User: Which surface of the target does this minibinder cover? The target is an SRPBCC domain-containing protein from Alphaproteobacteria, and the binder has 63 residues.

Target: MPANPNATSSGYILDRPANTIRFERDFDGSPDQSFQAWTRPEHVTQWWDATGKPLLRCDIDLRVGGKFAFVAQDHPEMPFAGVYREIVPGERLIFDAIGAIGRVTWEKRGPGTHMVVEIACASAEQMEQFVQAGVHAGTSTTLDNLVRHLGKNEAALSA

Starting binder: SIRDRIFTLRLEKKDGEVKVFELRPSPKSLFILLQLWAESKGLTEESKKSITDMFNFFVKELQ

Predicted structure:
Amino acid sequence: MPANPNATSSGYILDRPANTIRFERDFDGSPDQSFQAWTRPEHVTQWWDATGKPLLRCDIDLRVGGKFAFVAQDHPEMPFAGVYREIVPGERLIFDAIGAIGRVTWEKRGPGTHMVVEIACASAEQMEQFVQAGVHAGTSTTLDNLVRHLGKNEAALSA
Amino acid sequence: SIRDRIFTLRLEKKDGEVKVFELRPSPKSLFILLQLWAESKGLTEESKKSITDMFNFFVKELQ
Repeated sequence: MPANPNATSSGYILDRPANTIRFERDFDGSPDQSFQAWTRPEHVTQWWDATGKPLLRCDIDLRVGGKFAFVAQDHPEMPFAGVYREIVPGERLIFDAIGAIGRVTWEKRGPGTHMVVEIACASAEQMEQFVQAGVHAGTSTTLDNLVRHLGKNEAALSA
Repeated sequence: SIRDRIFTLRLEKKDGEVKVFELRPSPKSLFILLQLWAESKGLTEESKKSITDMFNFFVKELQ
């Protein structure tokens, strides 16, 4: 079996020519199940925080131009907040946060799903600042939490 | 050590409102500074500079 030349042991790729941090995950659920886990507050609260603690608050106005805010237990005064730019259920979710663009895409692959998450930074400087702050490592952990959540919550996510 | 110390960040909005944050040099604090920078449009120029200065200072201390 050929090795994936872009894979790392930490589950992220730093694509500096594109000012982008990219994550790829494969899981046994459907694209729609993962979309629901990303967009339903009762699910986001369970997997978003890298430390594994539930969020204190998870506000989602799921529409283009709608705002979201996720409040972690460890720093309740600094929500992770942003604005949805594009919402295509089961296919694509695009949002602005922290001056960067988050992109999530899903593609059905046999019985499972291939998910790509990208953090598109506005500049090489912003990307280096994100790396210095550990955004790549923290996001990688958060996505591992998501995959675990998806496996544990299949019935609740079935629509 | 400097990594154990709490540093105060005083941010003043152009309308006079002040917010104060207490941060230790850490990856979490770097992320908080990124969040504050992303929301810094309404801050005085001195406050914006304070965010970037503290970010750069913490980066050096963590290396």

Model: It covers a largely hydrophobic patch made of target loop residues H75, M78, P79 and I98, strand residue F80, and a helical stretch from Q129 to V135. The binder lays its first helix across this patch, flanked by its second strand and second helix. All structures and binding changes discussed here are computed predictions, with nothing measured. Each mutant is compared with the template, meaning the best design so far.

User: Would a mutant with the binder changes T8→R and V59→S bind less well than the starting template?

Model: No, it is predicted to bind better. On the second helix, V59 rests against target Q132, whereas serine hydrogen-bonds to it, and binder L30 gains contact with Q132 too. Position 8, on the first strand, has no lasting target contact either way. A hydroxyl suits the glutamine's amide, but neither change is tested alone, so the credit is uncertain. Both enter the template.

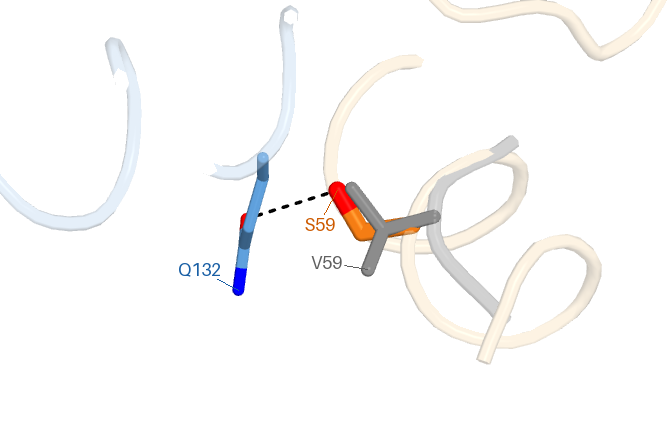
Binder V59→S beside target Q132, with the old side chain gray, the new one orange and the target blue. Each close-up shows one of several predicted models, with close polar atoms joined by dashes; the description keeps to bonds found in a majority of the models.

User: Is the mutant with L30→F and F55→L a stronger or weaker binder than the template?

Model: Much weaker, by prediction. In the template, L30 on the first helix meets target Q132 and A133, while F55 on the second meets target Q129. The mutant cannot be placed reliably, so its contacts are unknown. Both sites stay hydrophobic, which suggests that shape matters. The template stays.

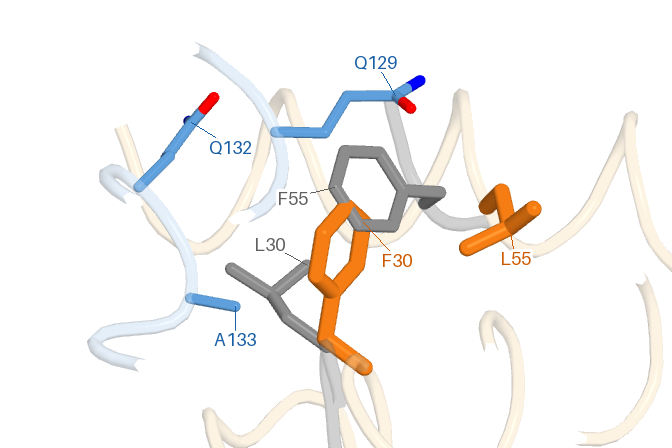
Binder L30→F and F55→L with target Q129, Q132 and A133.

User: Does K28→G reduce binding to the target?

Model: Yes, it sharply reduces predicted binding. K28, on the first helix, lies against target H75. Glycine gives up that contact, while binder F21 loses target M78 and binder L30 loses target Q132. A more flexible helix may explain why the losses spread. Lysine is kept.

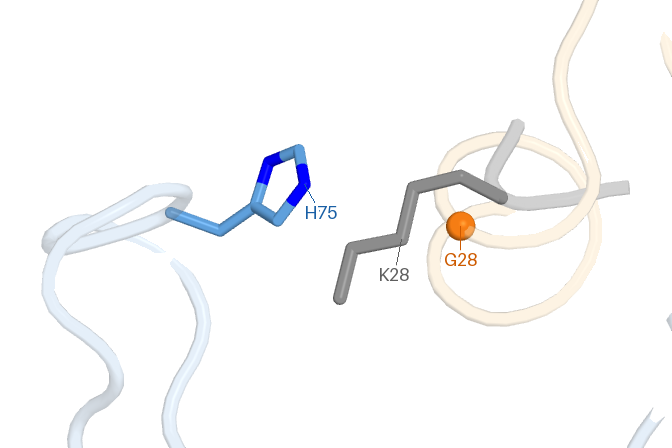
Binder K28→G beside target H75.

User: Does E39→V improve binding to the target?

Model: No, it makes computed binding far worse. Neither side chain at this first-helix position holds a steady contact with the target, so the contacts do not explain the result. Losing the negative charge or putting a branched hydrophobic residue here might be responsible. E39 remains.

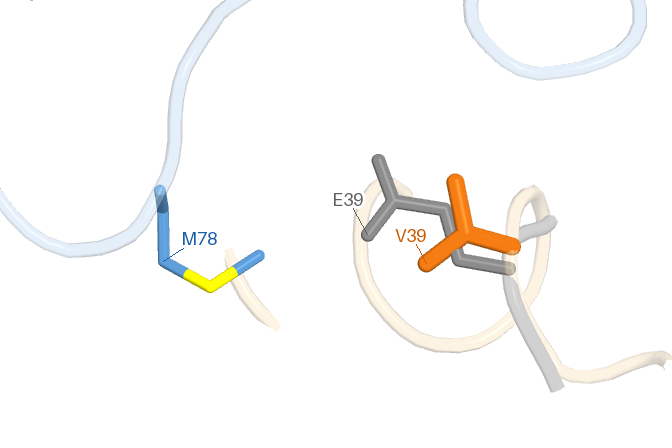
Binder E39→V with target M78.

User: Would you expect L34→S with L36→G to destabilise the complex?

Model: Yes, the complex is predicted to be greatly destabilised. These first-helix leucines cover different parts of the target: L34 meets its Q129 and F130, and L36 its M78. No dependable arrangement emerges for the mutant. Lost hydrophobic bulk and a weakened helix are plausible causes, and neither change is kept.

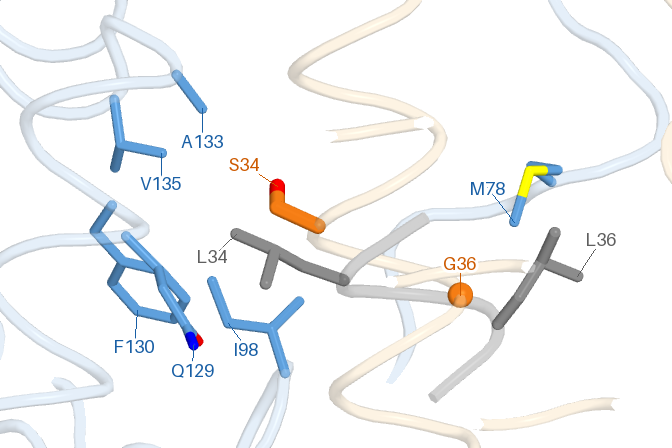
Binder L34→S and L36→G with target M78, I98, Q129, F130, A133 and V135.

User: In what direction, if any, would P27→Y move binding?

Model: Upward, in the prediction. Proline, early in the first helix, only grazes target Q132 and A133, while tyrosine settles against A133. Its ring probably covers that small nonpolar side chain better. The gain comes even though binder L30 loses its contact with target Q132 and binder S59 loses its hydrogen bond there. Y27 joins R8 and S59 in the template.

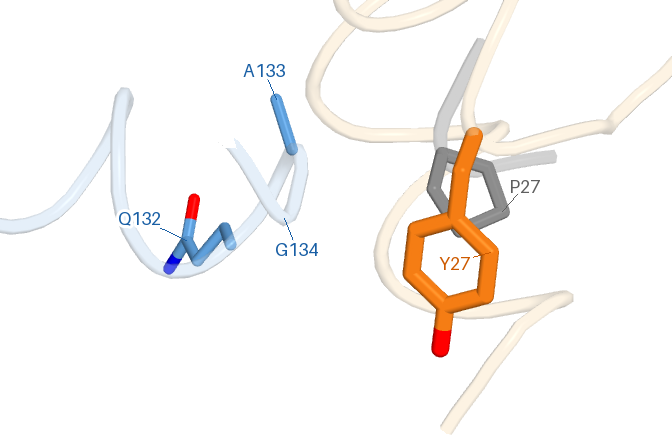
Binder P27→Y with target Q132, A133 and G134.

User: Would the mutant with L30→F and L34→A bind less well than this template?

Model: Yes, it is expected to bind far less well. L30 now sits against target A133, and L34 against target Q129, F130 and A133. The mutant's position on the target is uncertain. Extra bulk at 30 apparently cannot make up for less bulk a helical turn away, so both leucines stay.

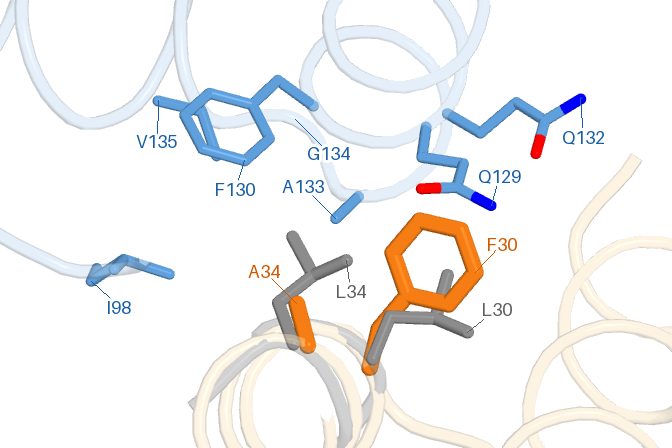
Binder L30→F and L34→A, laid onto the template's pose, with target residues including Q129, F130 and A133.

User: Is the L30→A mutant a stronger or weaker binder than the template?

Model: Far weaker, as modelled. Alanine still touches target A133, as leucine does, but binder F55 loses contact with target Q132. A methyl group probably fills too little space to support the surrounding packing, so keeping a contact need not mean keeping its value. The change is dropped.

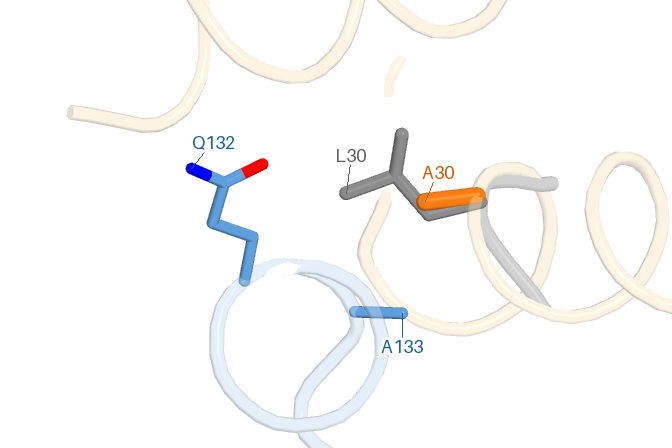
Binder L30→A beside target Q132 and A133.

User: Does I32→S together with E39→V reduce binding?

Model: Yes, predicted binding falls steeply. I32, on the first helix, touches target H75 and M78, while the smaller, polar serine keeps only M78. Valine loses E39's faint contact with that methionine. Since E39→V alone is very damaging in an earlier template, the serine's share is unclear. Neither is carried forward.

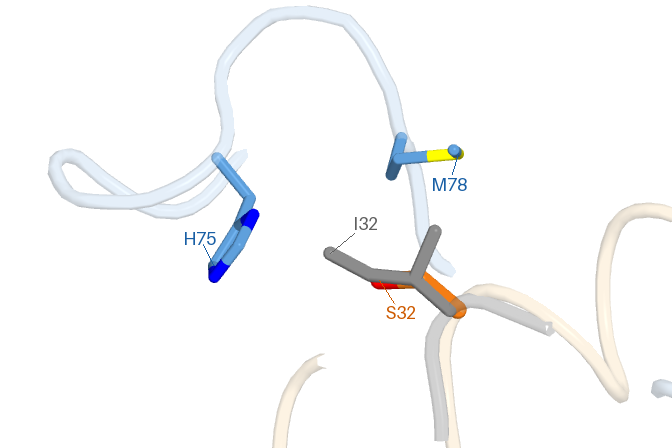
Binder I32→S beside target H75 and M78.

User: Does L30→K with L34→E improve binding?

Model: No, it makes modelled binding much worse. The leucines cover target A133, with L34 also reaching Q129 and F130, and the mutant has no trustworthy placement. Lysine and glutamate can pair along a helix, but burying their charges against this mostly nonpolar surface is probably costly. The template is unchanged.

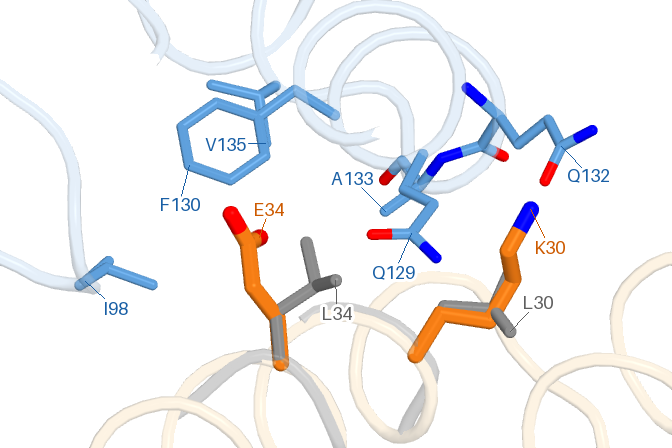
Binder L30→K and L34→E, laid onto the template's pose, with target residues including Q129, F130 and A133.

User: Would you expect F31→M to destabilise the complex?

Model: Yes, a large loss of stability is predicted. F31 reaches from the first helix into a hydrophobic cluster of target F80, I98 and V135. Methionine keeps I98 and V135 but loses F80, which suggests that a flexible chain cannot replace the packing between aromatic rings. F31 stays.

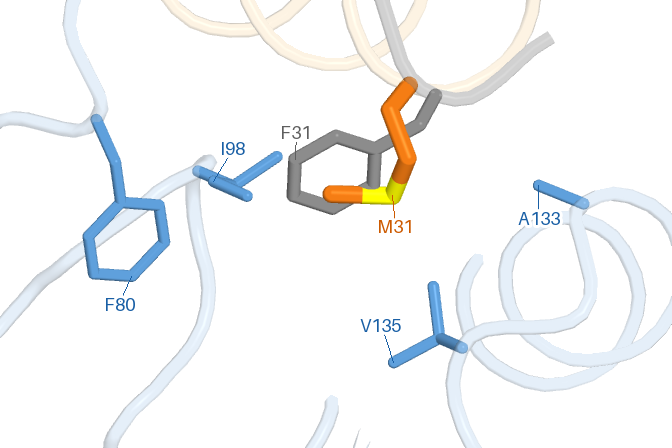
Binder F31→M among target F80, I98, A133 and V135.

User: In what direction, if any, would L30→I move binding?

Model: Far downward, by prediction. Leucine rests on target A133, whereas the isoleucine mutant cannot be positioned with confidence. The two are the same size, but isoleucine branches closer to the backbone, which may suit the site or the helix poorly. Leucine is retained.

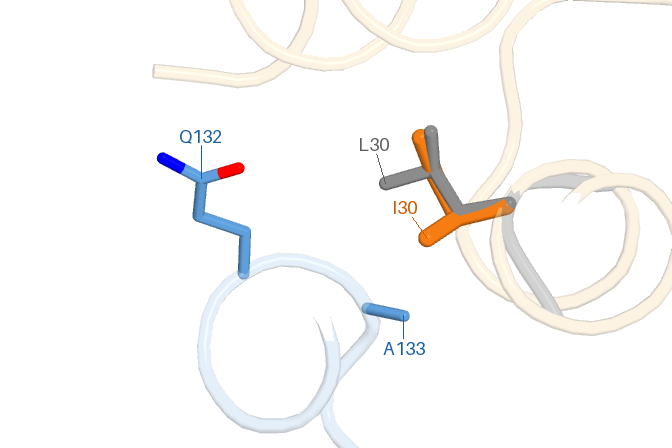
Binder L30→I, laid onto the template's pose, with target Q132 and A133.

User: Would the Q35→V mutant bind less well than the template?

Model: Yes, much less well in the prediction. Q35, on the first helix, lies against target M78 and I98 and hydrogen-bonds to the backbone of target P79. Valine keeps only M78, presumably because it lacks both the reach and the amide. Binder S59 regains its hydrogen bond to target Q132, without rescuing the mutant. Q35 stays.

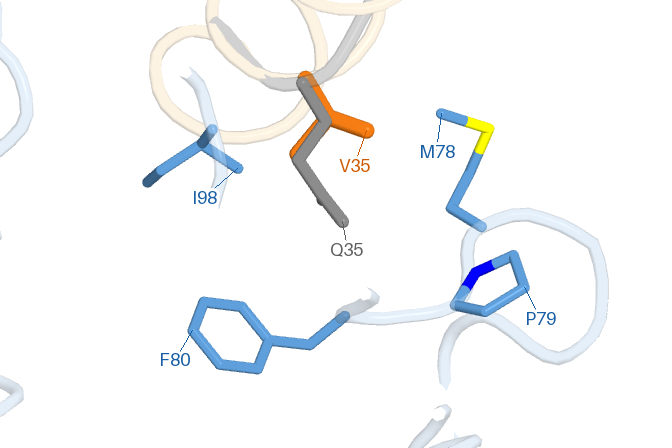
Binder Q35→V with target M78, P79, F80 and I98.

User: Is the mutant with Y27→W and K28→L a stronger or weaker binder?

Model: Far weaker, as computed. In the template, Y27 covers target A133, while K28 touches target H75 and forms a salt bridge with target D74. The mutant's contacts cannot be assigned reliably. Leucine cannot make that salt bridge and tryptophan may be too bulky, but their effects are not separated. Both are discarded.

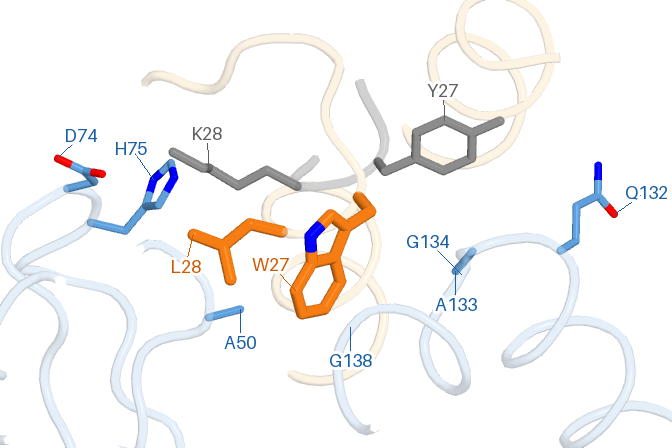
Binder Y27→W and K28→L with target residues including D74, H75 and A133.

User: Does E39→D reduce binding to the target?

Model: No, predicted binding holds. Glutamate just brushes target M78, and aspartate makes no steady contact. Set beside the valine result, this suggests that charge or polarity matters more here than touching the methionine. With no clear gain, the template keeps E39.

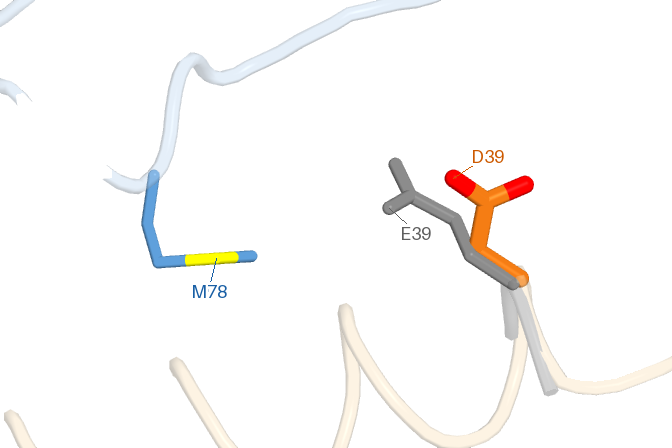
Binder E39→D with target M78.

User: Does S59→P improve binding to the target?

Model: No, it makes predicted binding worse. Serine has only a glancing contact with target Q132 in this template, and proline sits against it more fully. However, proline lacks a backbone amide hydrogen and may distort the second helix, outweighing the added contact. S59 is kept.

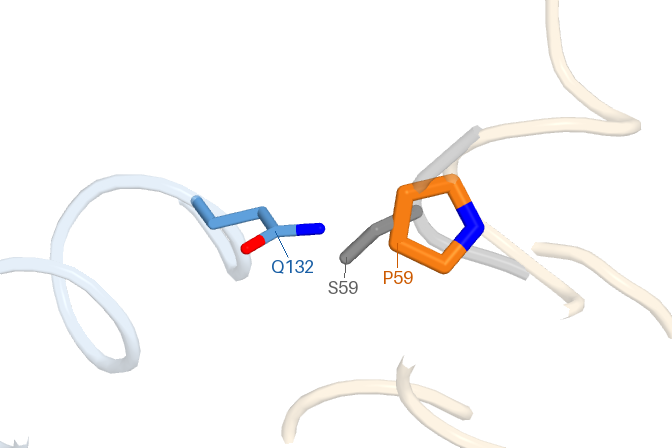
Binder S59→P beside target Q132.

User: Would you expect L30→V with F55→T to destabilise the complex?

Model: Yes, severe destabilisation is expected. L30 meets target A133 and F55 spans target Q129 and Q132, but the mutant finds no convincing fit. Both replacements are smaller and branch near the backbone, so they may weaken packing and helices alike. Neither is adopted.

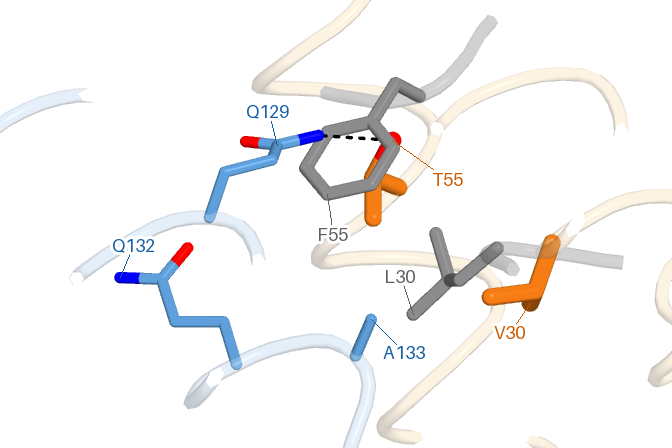
Binder L30→V and F55→T with target Q129, Q132 and A133.

User: In what direction, if any, would L34→I move binding?

Model: Steeply downward, as modelled. Leucine touches target Q129, F130 and A133, while isoleucine retains only F130. Binder Q35 also loses target I98, although binder S59 recovers its hydrogen bond to target Q132. Moving the branch point seems to spoil the fit, and L34 stays.

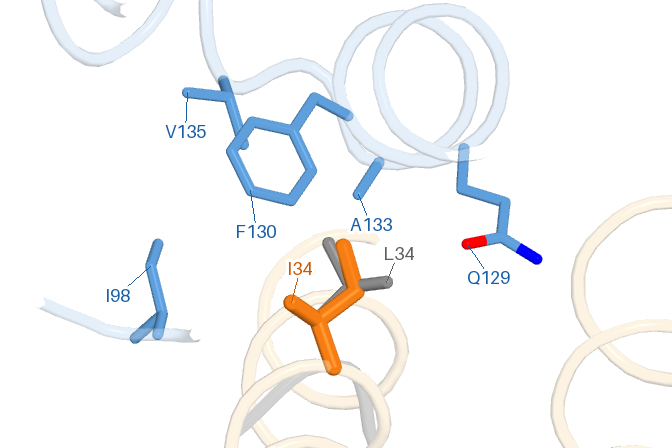
Binder L34→I with target I98, Q129, F130, A133 and V135.

User: Which design is best overall?

Model: The template carrying T8→R, P27→Y and V59→S. It is predicted to bind far better than the starting design, and its interface is modelled with confidence.

Final binder: SIRDRIFRLRLEKKDGEVKVFELRPSYKSLFILLQLWAESKGLTEESKKSITDMFNFFSKELQ

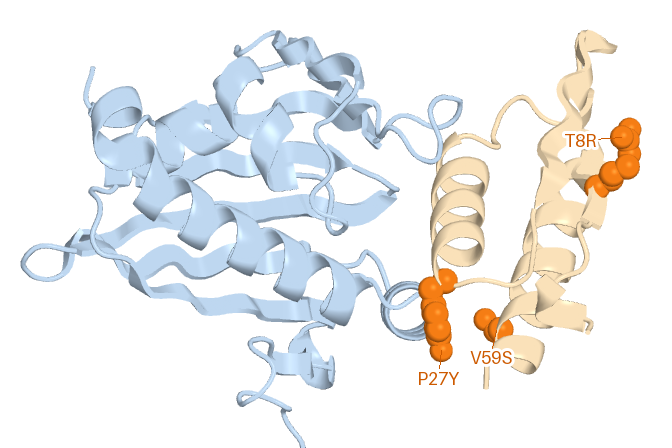
The whole final complex, with the target pale blue, the binder pale orange and the side chains that differ from the start as orange spheres.

User: What does this target want from a binder?

Model: The predictions favor a helix with closely fitted hydrophobic side chains: phenylalanine at 31 against target F80, I98 and V135, leucine at 30 against target A133, and leucine at 34 against target Q129, F130 and A133. Tyrosine at 27 adds packing on that same alanine.

They also favor glutamine at binder position 35, reaching the backbone of target P79, and lysine at 28, beside target D74 and H75. Binder F21, I32 and L36 surround target M78, binder A38 meets target I98, and binder F55 covers target Q129 and Q132, though none of these is tested alone. Binder R8 and S59 are supported only as a pair, and position 39 accepts either acidic residue.

In the binder, the predictions argue against shrinking or charging the leucine pair at 30 and 34, or even swapping either for isoleucine. They also disfavor methionine at 31, glycine at 28, valine at 35 or 39, and proline at 59.